A tryptophan on a helix, with a tyrosine one turn away, marks this site on a ketosteroid isomerase-like enzyme from Actinomycetota. The binder is a nanobody. All structures and outcomes here are computed rather than measured, and real binding may differ.

Target: MSDTALATEAAVHHAHEAYLDAINSNDVARFLATVTDDIVFLPPNSEPITGKGAVGPWVAAYFEAVQTVWSKTTVELVVADGLAYEWYRYQVVDSPRDGGEPTTDKGNGVNIYRPDADGAWSVWRDIWSAAS

Starting binder: QVQLVESGGGLVQAGGSLRLSCAASGRTLSIQAMGWFRQAPGKEREFVAAIMWVFRIPYYADSVKGRFTISRDNAKNTVYLQMNSLKPEDTAVYYCAAILIILSLKEEEYYDYWGQGTQVTVSS

Here is the predicted structure of the unmutated complex.
């Protein structure tokens, strides 16, 4: 693997960590800064959620109700010609802010990343399915 | 293109319990949240509870917190409202409603589809 390919993979790993850290901050503005303008969420049992204008309020409702903590493990990462594909496993713990019992879920997902003109990578698609 | 049908209303004494059901059909994959509103005679319709479709995160009006529980059954596209410790002021027609695109969960003007309503009457 070339030095350029290793650097690109490292940049995508950085984008993965930034995205995960932003989710775990429970801060909508920070979350939206890690995704592209034309982000599409493909959640389980749902139509796509398209663009920051729809994803933002949807995520805001989620963060308002719970303190969410996600852990993700990269299973596979492939970078090719201006795109990166990542298969991840996740576990999430959602703690209701009003003091109810936490819930846990787990599953698999796929992130697709794209670089901007400055070479920073952002989430372009996030697709996941729950194992439970 | 979403149809909602409520059931489970009725007459109950104060302190009692009822469970309302709302069955969704049609383009149910378009739903981002579902909720319950209620309207007492001569009053404005008011928010009771809502649940996000994907994460199943519940939201409650202050007047029902700790007494009502909203839940969801993915397999049946059905939302439930378990109403415990009922009071006469809970008497109302209860409406199930659905949002296609979340902007606010507590404001009725953001809900795109509505059921016909089911009467809940709590006697003293």
């Amino acid at each position: 693997m070339s030095d350029t390919a290793l650097a690109t993979e490292a940049a995508v790993h950085h984008a993965h960590e930034a995205y995960l850290d932003a989710i775990n901050s429970n801060d909508v503005a920070r979350f939206l800064a890690t995704v592209t303008d034309d982000i599409v969420f493909l959640p389980p049992n749902s139509e796509p959620i398209t663009g920051k204008g729809a994803v933002g309020p949807w995520v805001a409702a989620y963060f308002e109700a719970v303190q969410t903590v996600w852990s993700k493990t990269t299973v596979e990462l492939v970078v090719a010609d201006g795109l990166a594909y990542e298969w991840y496993r996740y576990q999430v713990v959602d703690s209701p802010r009003d003091g109810g019992e936490p819930t846990t879920d787990k599953g698999n997902g796929v992130n697709i990343y794209r670089p901007d003109a400055d070479g920073a990578w952002s989430v372009w698609r996030d697709i996941w399915s729950a194992a439970s | 293109q979403v149809q909602l049908v409520e059931s489970g209303g009725g007459l109950v004494q104060a302190g009692g319990s009822l469970r309302l059901s709302c069955a969704a059909s049609g383009r149910t994959l378009s739903i981002q949240a579902m909720g319950w509103f209620r309207q007492a005679p001569g009053k404005e319709r008011e928010f009771v509870a809502a649940i996000m479709w994907v994460f199943r995160i519940p939201y409650y009006a202050d007047s029902v917190k700790g007494r009502f529980t909203i839940s969801r059954d993915n397999a049946k596209n059905t939302v439930y409202l378990q109403m415990n410790s009922l009071k006469p002021e809970d008497t109302a027609v209860y409406y199930c409603a659905a949002i296609l695109i979340i902007l606010s969960l507590k404001e009725e003007e953001y809900y795109d589809y509505w059921g016909q309503g089911t009467q809940v009457t709590v006697s003293s």

Numbering is sequential along each chain, with no antibody scheme applied. The tryptophan is target W58, contacted by binder Q32, M52, V54 and F55. Every substitution is in the binder, and each variant is compared with the baseline, the best design so far.

Problem: Does the V54I variant show enhanced affinity over the baseline?

Solution: No, predicted affinity is diminished. In CDR2, V54 rests against target P43 and W58. Isoleucine keeps both and reaches target S46, but its extra carbon may crowd a space that valine already fills.

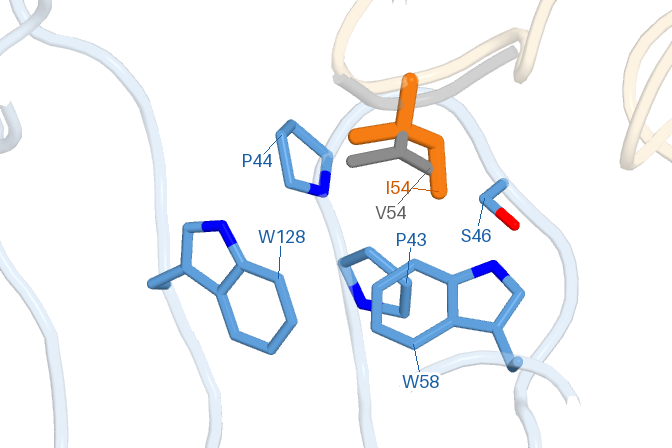
V54I beside target P43, S46 and W58, with the old side chain gray, the new one orange and target residues blue. Dashes in these pictures mark polar contacts in a single prediction; the description keeps to bonds found in a majority of the models.

Problem: If the baseline acquires P58R+I102F, which way does binding move?

Solution: Sharply downward, the model predicts. Binder P58 grazes target A65, and I102 in CDR3 grazes target P57, W58 and A61. The variant cannot be placed reliably, so contacts do not explain the loss.

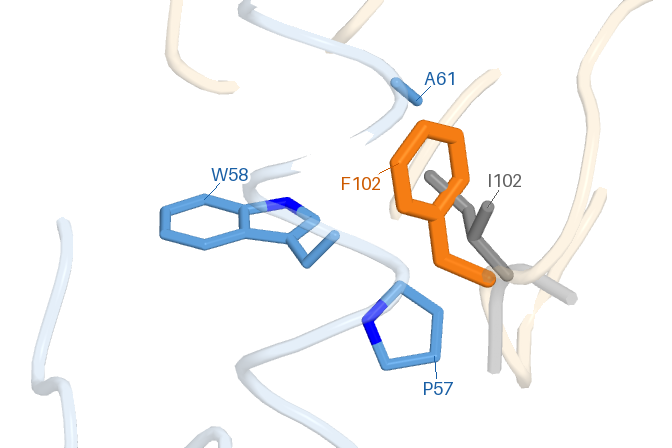
I102F near target P57, W58 and A61.

Problem: How is binding affected by I57P+L103I?

Solution: Positively, by prediction, and both substitutions enter the baseline. Proline keeps isoleucine's contacts with target Y62, A65 and V66, while residue 103 loosens against target P57. Binder Y59, Y60 and I102 gain packing against target E64, D98 and A61 respectively, and F55 loses target W58. Proline may stiffen CDR2 usefully, but neither substitution is tested alone.

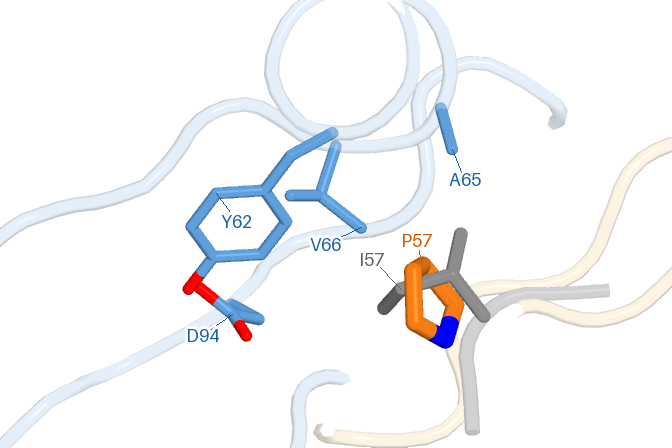
I57P beside target Y62, A65 and V66.

Problem: Imagine a variant differing from the baseline only by P57F+P58F. How does its affinity compare?

Solution: It is predicted to be far lower. Binder P57 lies against target Y62, A65 and V66, with P58 just brushing A65. No dependable complex emerges; two aromatic rings may be too bulky, or the loop may need the prolines' rigidity.

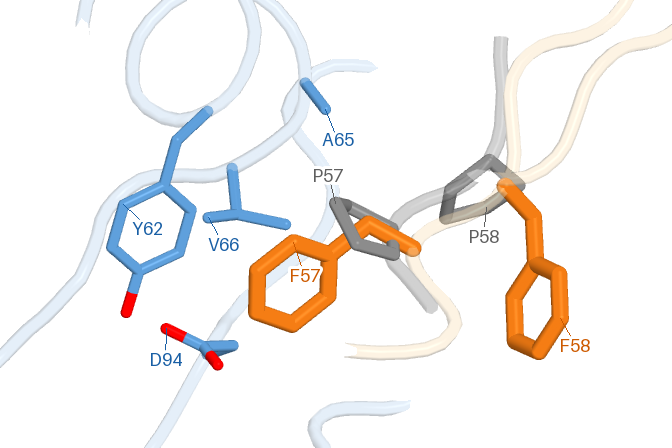
P57F+P58F near target Y62, A65 and V66.

Problem: Does L29Q+Y59K push affinity up or down?

Solution: Far down, in the model. L29 in CDR1 touches target N45 and forms a backbone hydrogen bond with target E47, while binder Y59 covers target E64 and A65. The variant's position is uncertain, but flexible polar side chains may replace that packing poorly.

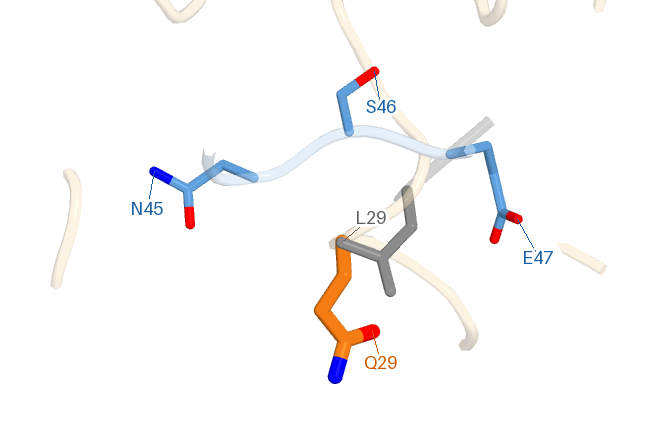
L29Q beside target N45, S46 and E47.

Problem: Does L105F enhance affinity over the baseline?

Solution: No, computed affinity is greatly diminished. L105 in CDR3 sits against target A61, and phenylalanine yields no trustworthy arrangement. An alanine lets a partner approach the helix closely, perhaps too closely for a rigid ring.

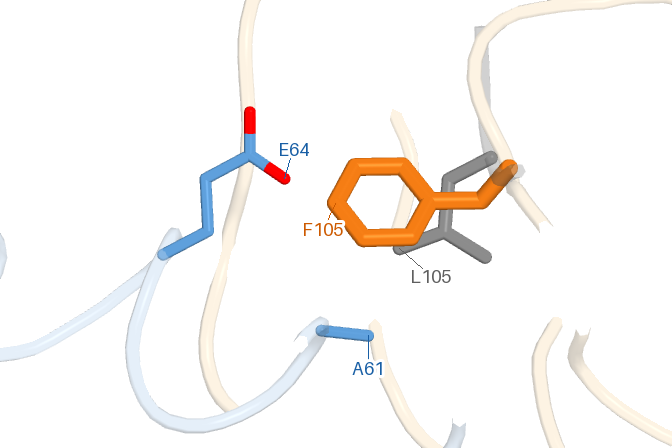
L105F near target A61 and E64.

Problem: Suppose the baseline takes on F55L. In which direction does binding move?

Solution: Upward, by prediction, so L55 is carried forward. F55 meets target Y62, W70 and W128; leucine keeps Y62 and W70 and gives up W128. A smaller hydrophobic side chain may settle more comfortably among these aromatic rings.

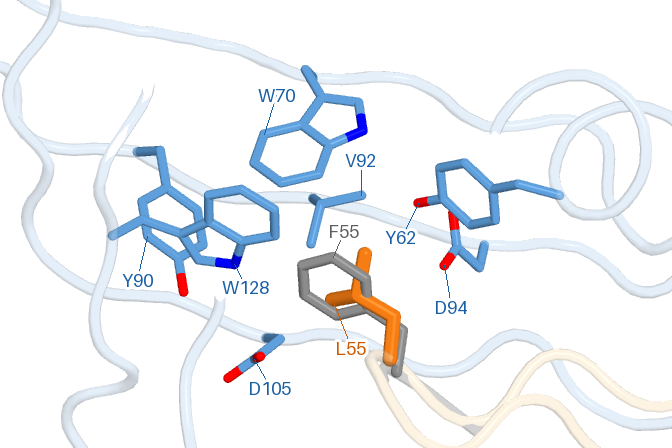
F55L among target Y62, W70 and W128.

Problem: What does L29Q+M52Y do to binding?

Solution: It greatly weakens predicted binding. Binder L29 lies along target N45 and E47, and M52 nestles among target W58, A61 and Y62. The variant has no reliable placement. Tyrosine may fit poorly where methionine can bend, but L29Q, also present in an earlier loss, could be responsible.

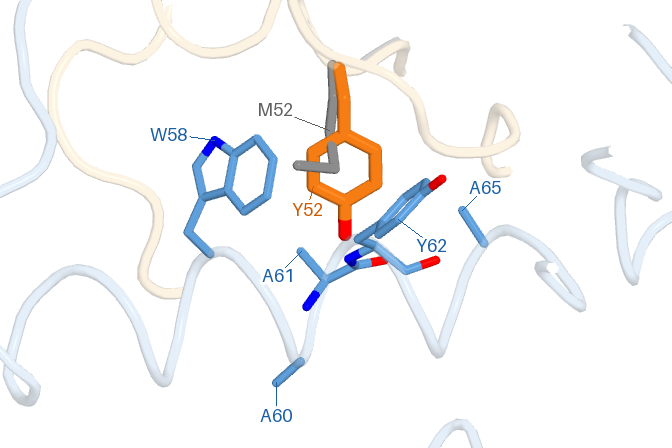
M52Y, laid onto the earlier design's pose, near target W58, A61 and Y62.

Problem: How does a variant differing only by S30K+V54M compare in affinity?

Solution: Much lower affinity is expected. Binder S30 hydrogen-bonds to target E47, and V54 fits against target P43 and W58. With no credible structure for the variant, a lost hydrogen bond and an overlong methionine are only possible explanations.

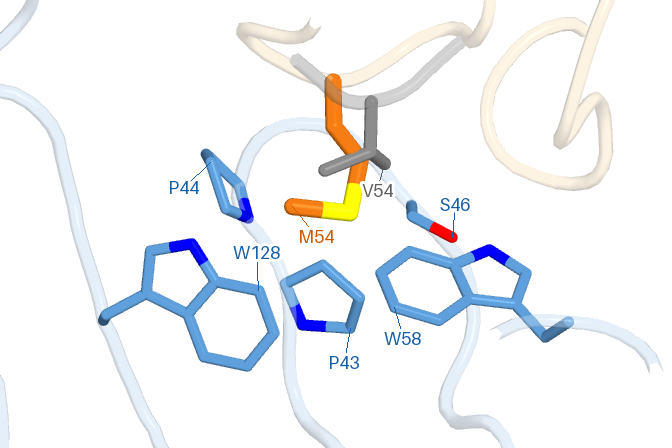
V54M near target P43, S46 and W58.

Problem: Is affinity pushed up or down by V54I+L55F?

Solution: Down, the model suggests. Both residues keep their partners, while I54 adds target S46 and F55 adds target D105 and W128. This agrees with the single substitutions: extra contact here does not appear to mean a better fit.

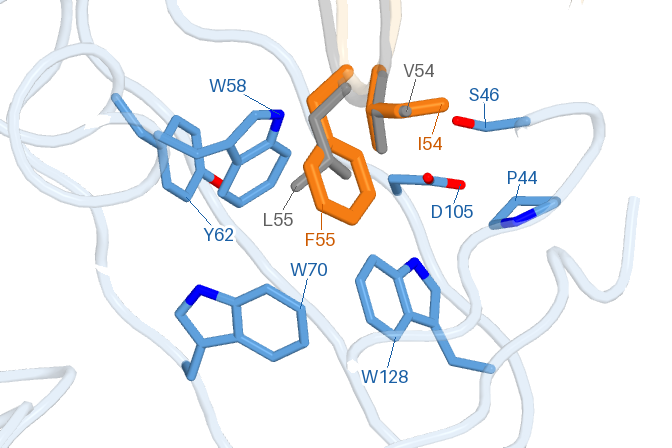
V54I+L55F among target S46, W58, Y62, W70, D105 and W128.

Problem: Does the L55I variant show enhanced affinity?

Solution: No, modelled affinity drops steeply. L55 leans on target Y62 and W70, whereas the isoleucine variant cannot be positioned with confidence. The two are equal in size, so branching next to the backbone may be the difficulty.

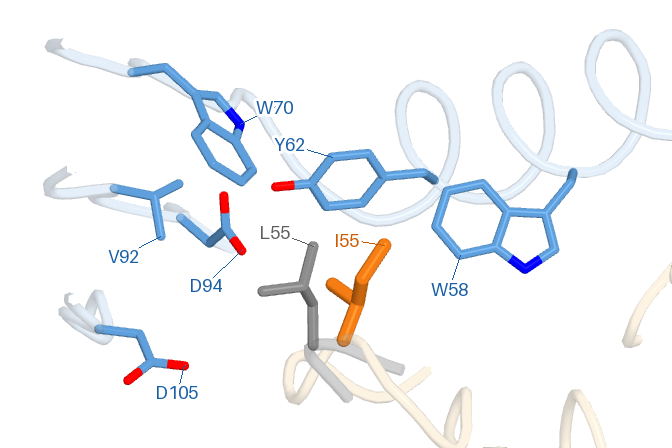
L55I near target W58, Y62 and W70.

Problem: If the baseline acquires P58K+K106R, where does binding go?

Solution: Upward, by prediction, and both substitutions are kept. Binder residue 58 leaves target P96 and only skims A65, while R106 preserves lysine's salt bridge with target E64. Binder Y59 loses its packing against E64, and Y60 loses its packing and backbone hydrogen bond with target D98. Arginine may pair better with the carboxylate, but the contacts do not clearly explain the gain, and neither substitution is isolated.

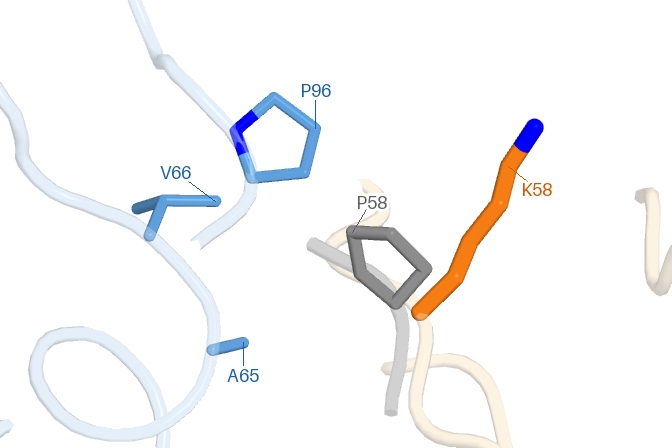
P58K near target A65, V66 and P96.

Problem: How does binding respond to Y59R+I102P?

Solution: Very negatively, in the model. Binder Y59 covers target A61 and A65 and hydrogen-bonds to the A61 backbone. Arginine keeps A65, bonds to the target E64 backbone instead and forms a salt bridge with target D98. Binder P102 presses more firmly on target W58 and A61, and further contacts appear elsewhere. Losing the ring or constraining CDR3 may outweigh these gains.

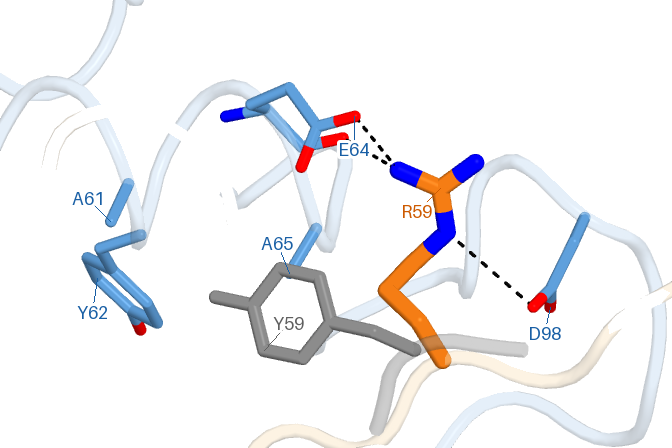
Y59R beside target A61, E64, A65 and D98.

Problem: Picture the baseline altered only by V54Q+P57M. How does affinity compare?

Solution: It is computed to be far lower. Q54 trades packing against target P43 and W58 for contact with N45 and S46, plus hydrogen bonds to the P44 and N45 backbone. M57 keeps target Y62 and adds A65 and V66, while binder L55 shifts from target W70 to W58. The polar bonds may not repay the disturbed hydrophobic fit.

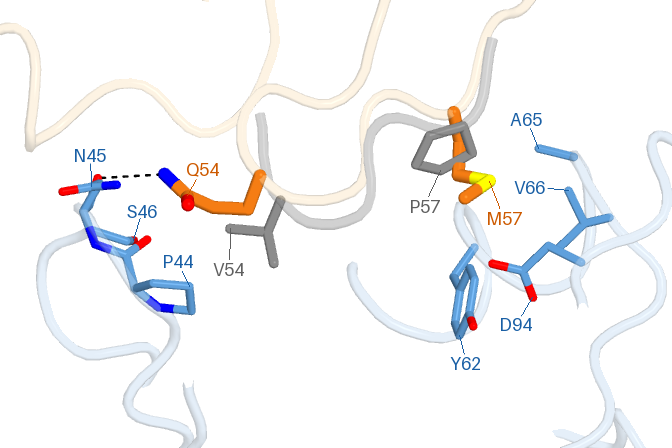
V54Q+P57M near target P44, N45, Y62 and V66.

Problem: Does S30R+K58F send affinity up or down?

Solution: Down, according to the prediction. R30 lies against target E47, which serine now only brushes, but forms no salt bridge. F58 reaches target P96, and binder Y59 regains target E64. These added contacts leave the decline unexplained.

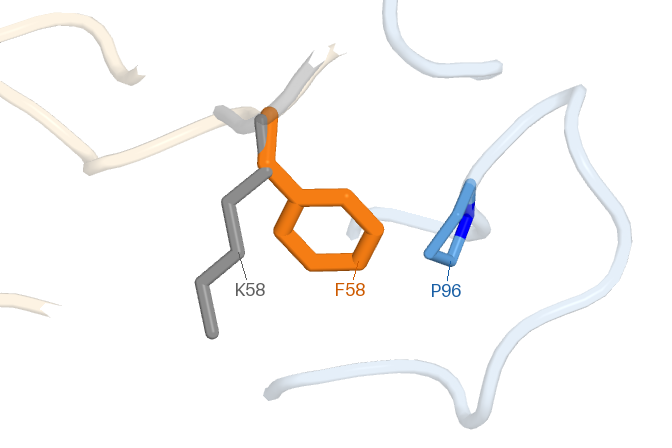
K58F beside target P96.

Problem: Is affinity enhanced in the S104T variant?

Solution: No, predicted affinity is comparable, and the baseline stands. Neither side chain at this CDR3 position touches the target consistently, so the extra methyl group probably has little to act on.

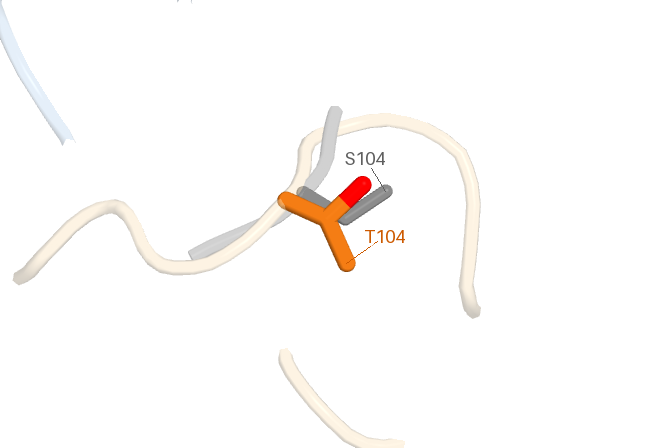
S104T, with no target residue close enough to be drawn.

The best design carries F55L+I57P+P58K+L103I+K106R. It is predicted to bind far better than the starting binder, with a confidently modelled interface.

Final binder: QVQLVESGGGLVQAGGSLRLSCAASGRTLSIQAMGWFRQAPGKEREFVAAIMWVLRPKYYADSVKGRFTISRDNAKNTVYLQMNSLKPEDTAVYYCAAILIIISLREEEYYDYWGQGTQVTVSS

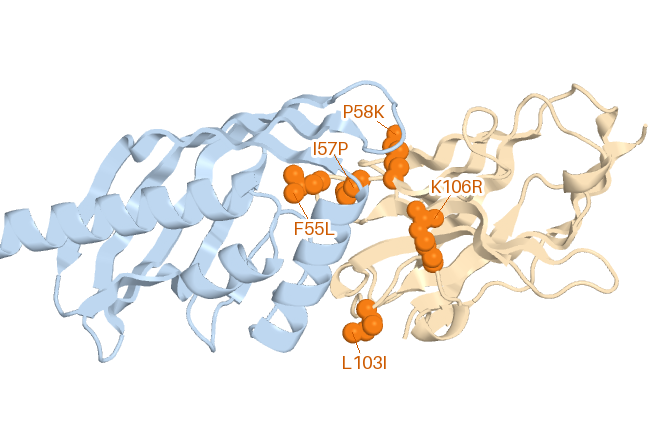
The final complex, with the target pale blue, the binder pale orange and side chains that differ from the start as orange spheres.

The predictions favor a compact hydrophobic CDR2 against the target's aromatic residues. Flexible M52 lies against target W58, A61 and Y62, small V54 against P43 and W58, leucine at 55 against Y62 and W70, and proline at 57 against Y62. Binder Y59 supplies a ring to cover target A61 and A65, and a hydrogen bond to the A61 backbone.

Around this core, the favored design meets acidic residues with basic ones: binder R27 and R106 form salt bridges with target E47 and E64 respectively, and framework K65 touches target D98. Binder L29 adds packing against target N45 and a backbone hydrogen bond to E47.

Single substitutions argue against isoleucine at binder position 54, phenylalanine or isoleucine at 55, and phenylalanine at 105. Paired substitutions warn, less certainly, against glutamine at 29, tyrosine at 52, long or bulky residues at 54 and 57, and basic residues at 59. On this target, the predictions favor side chains of the right shape over those that simply touch more.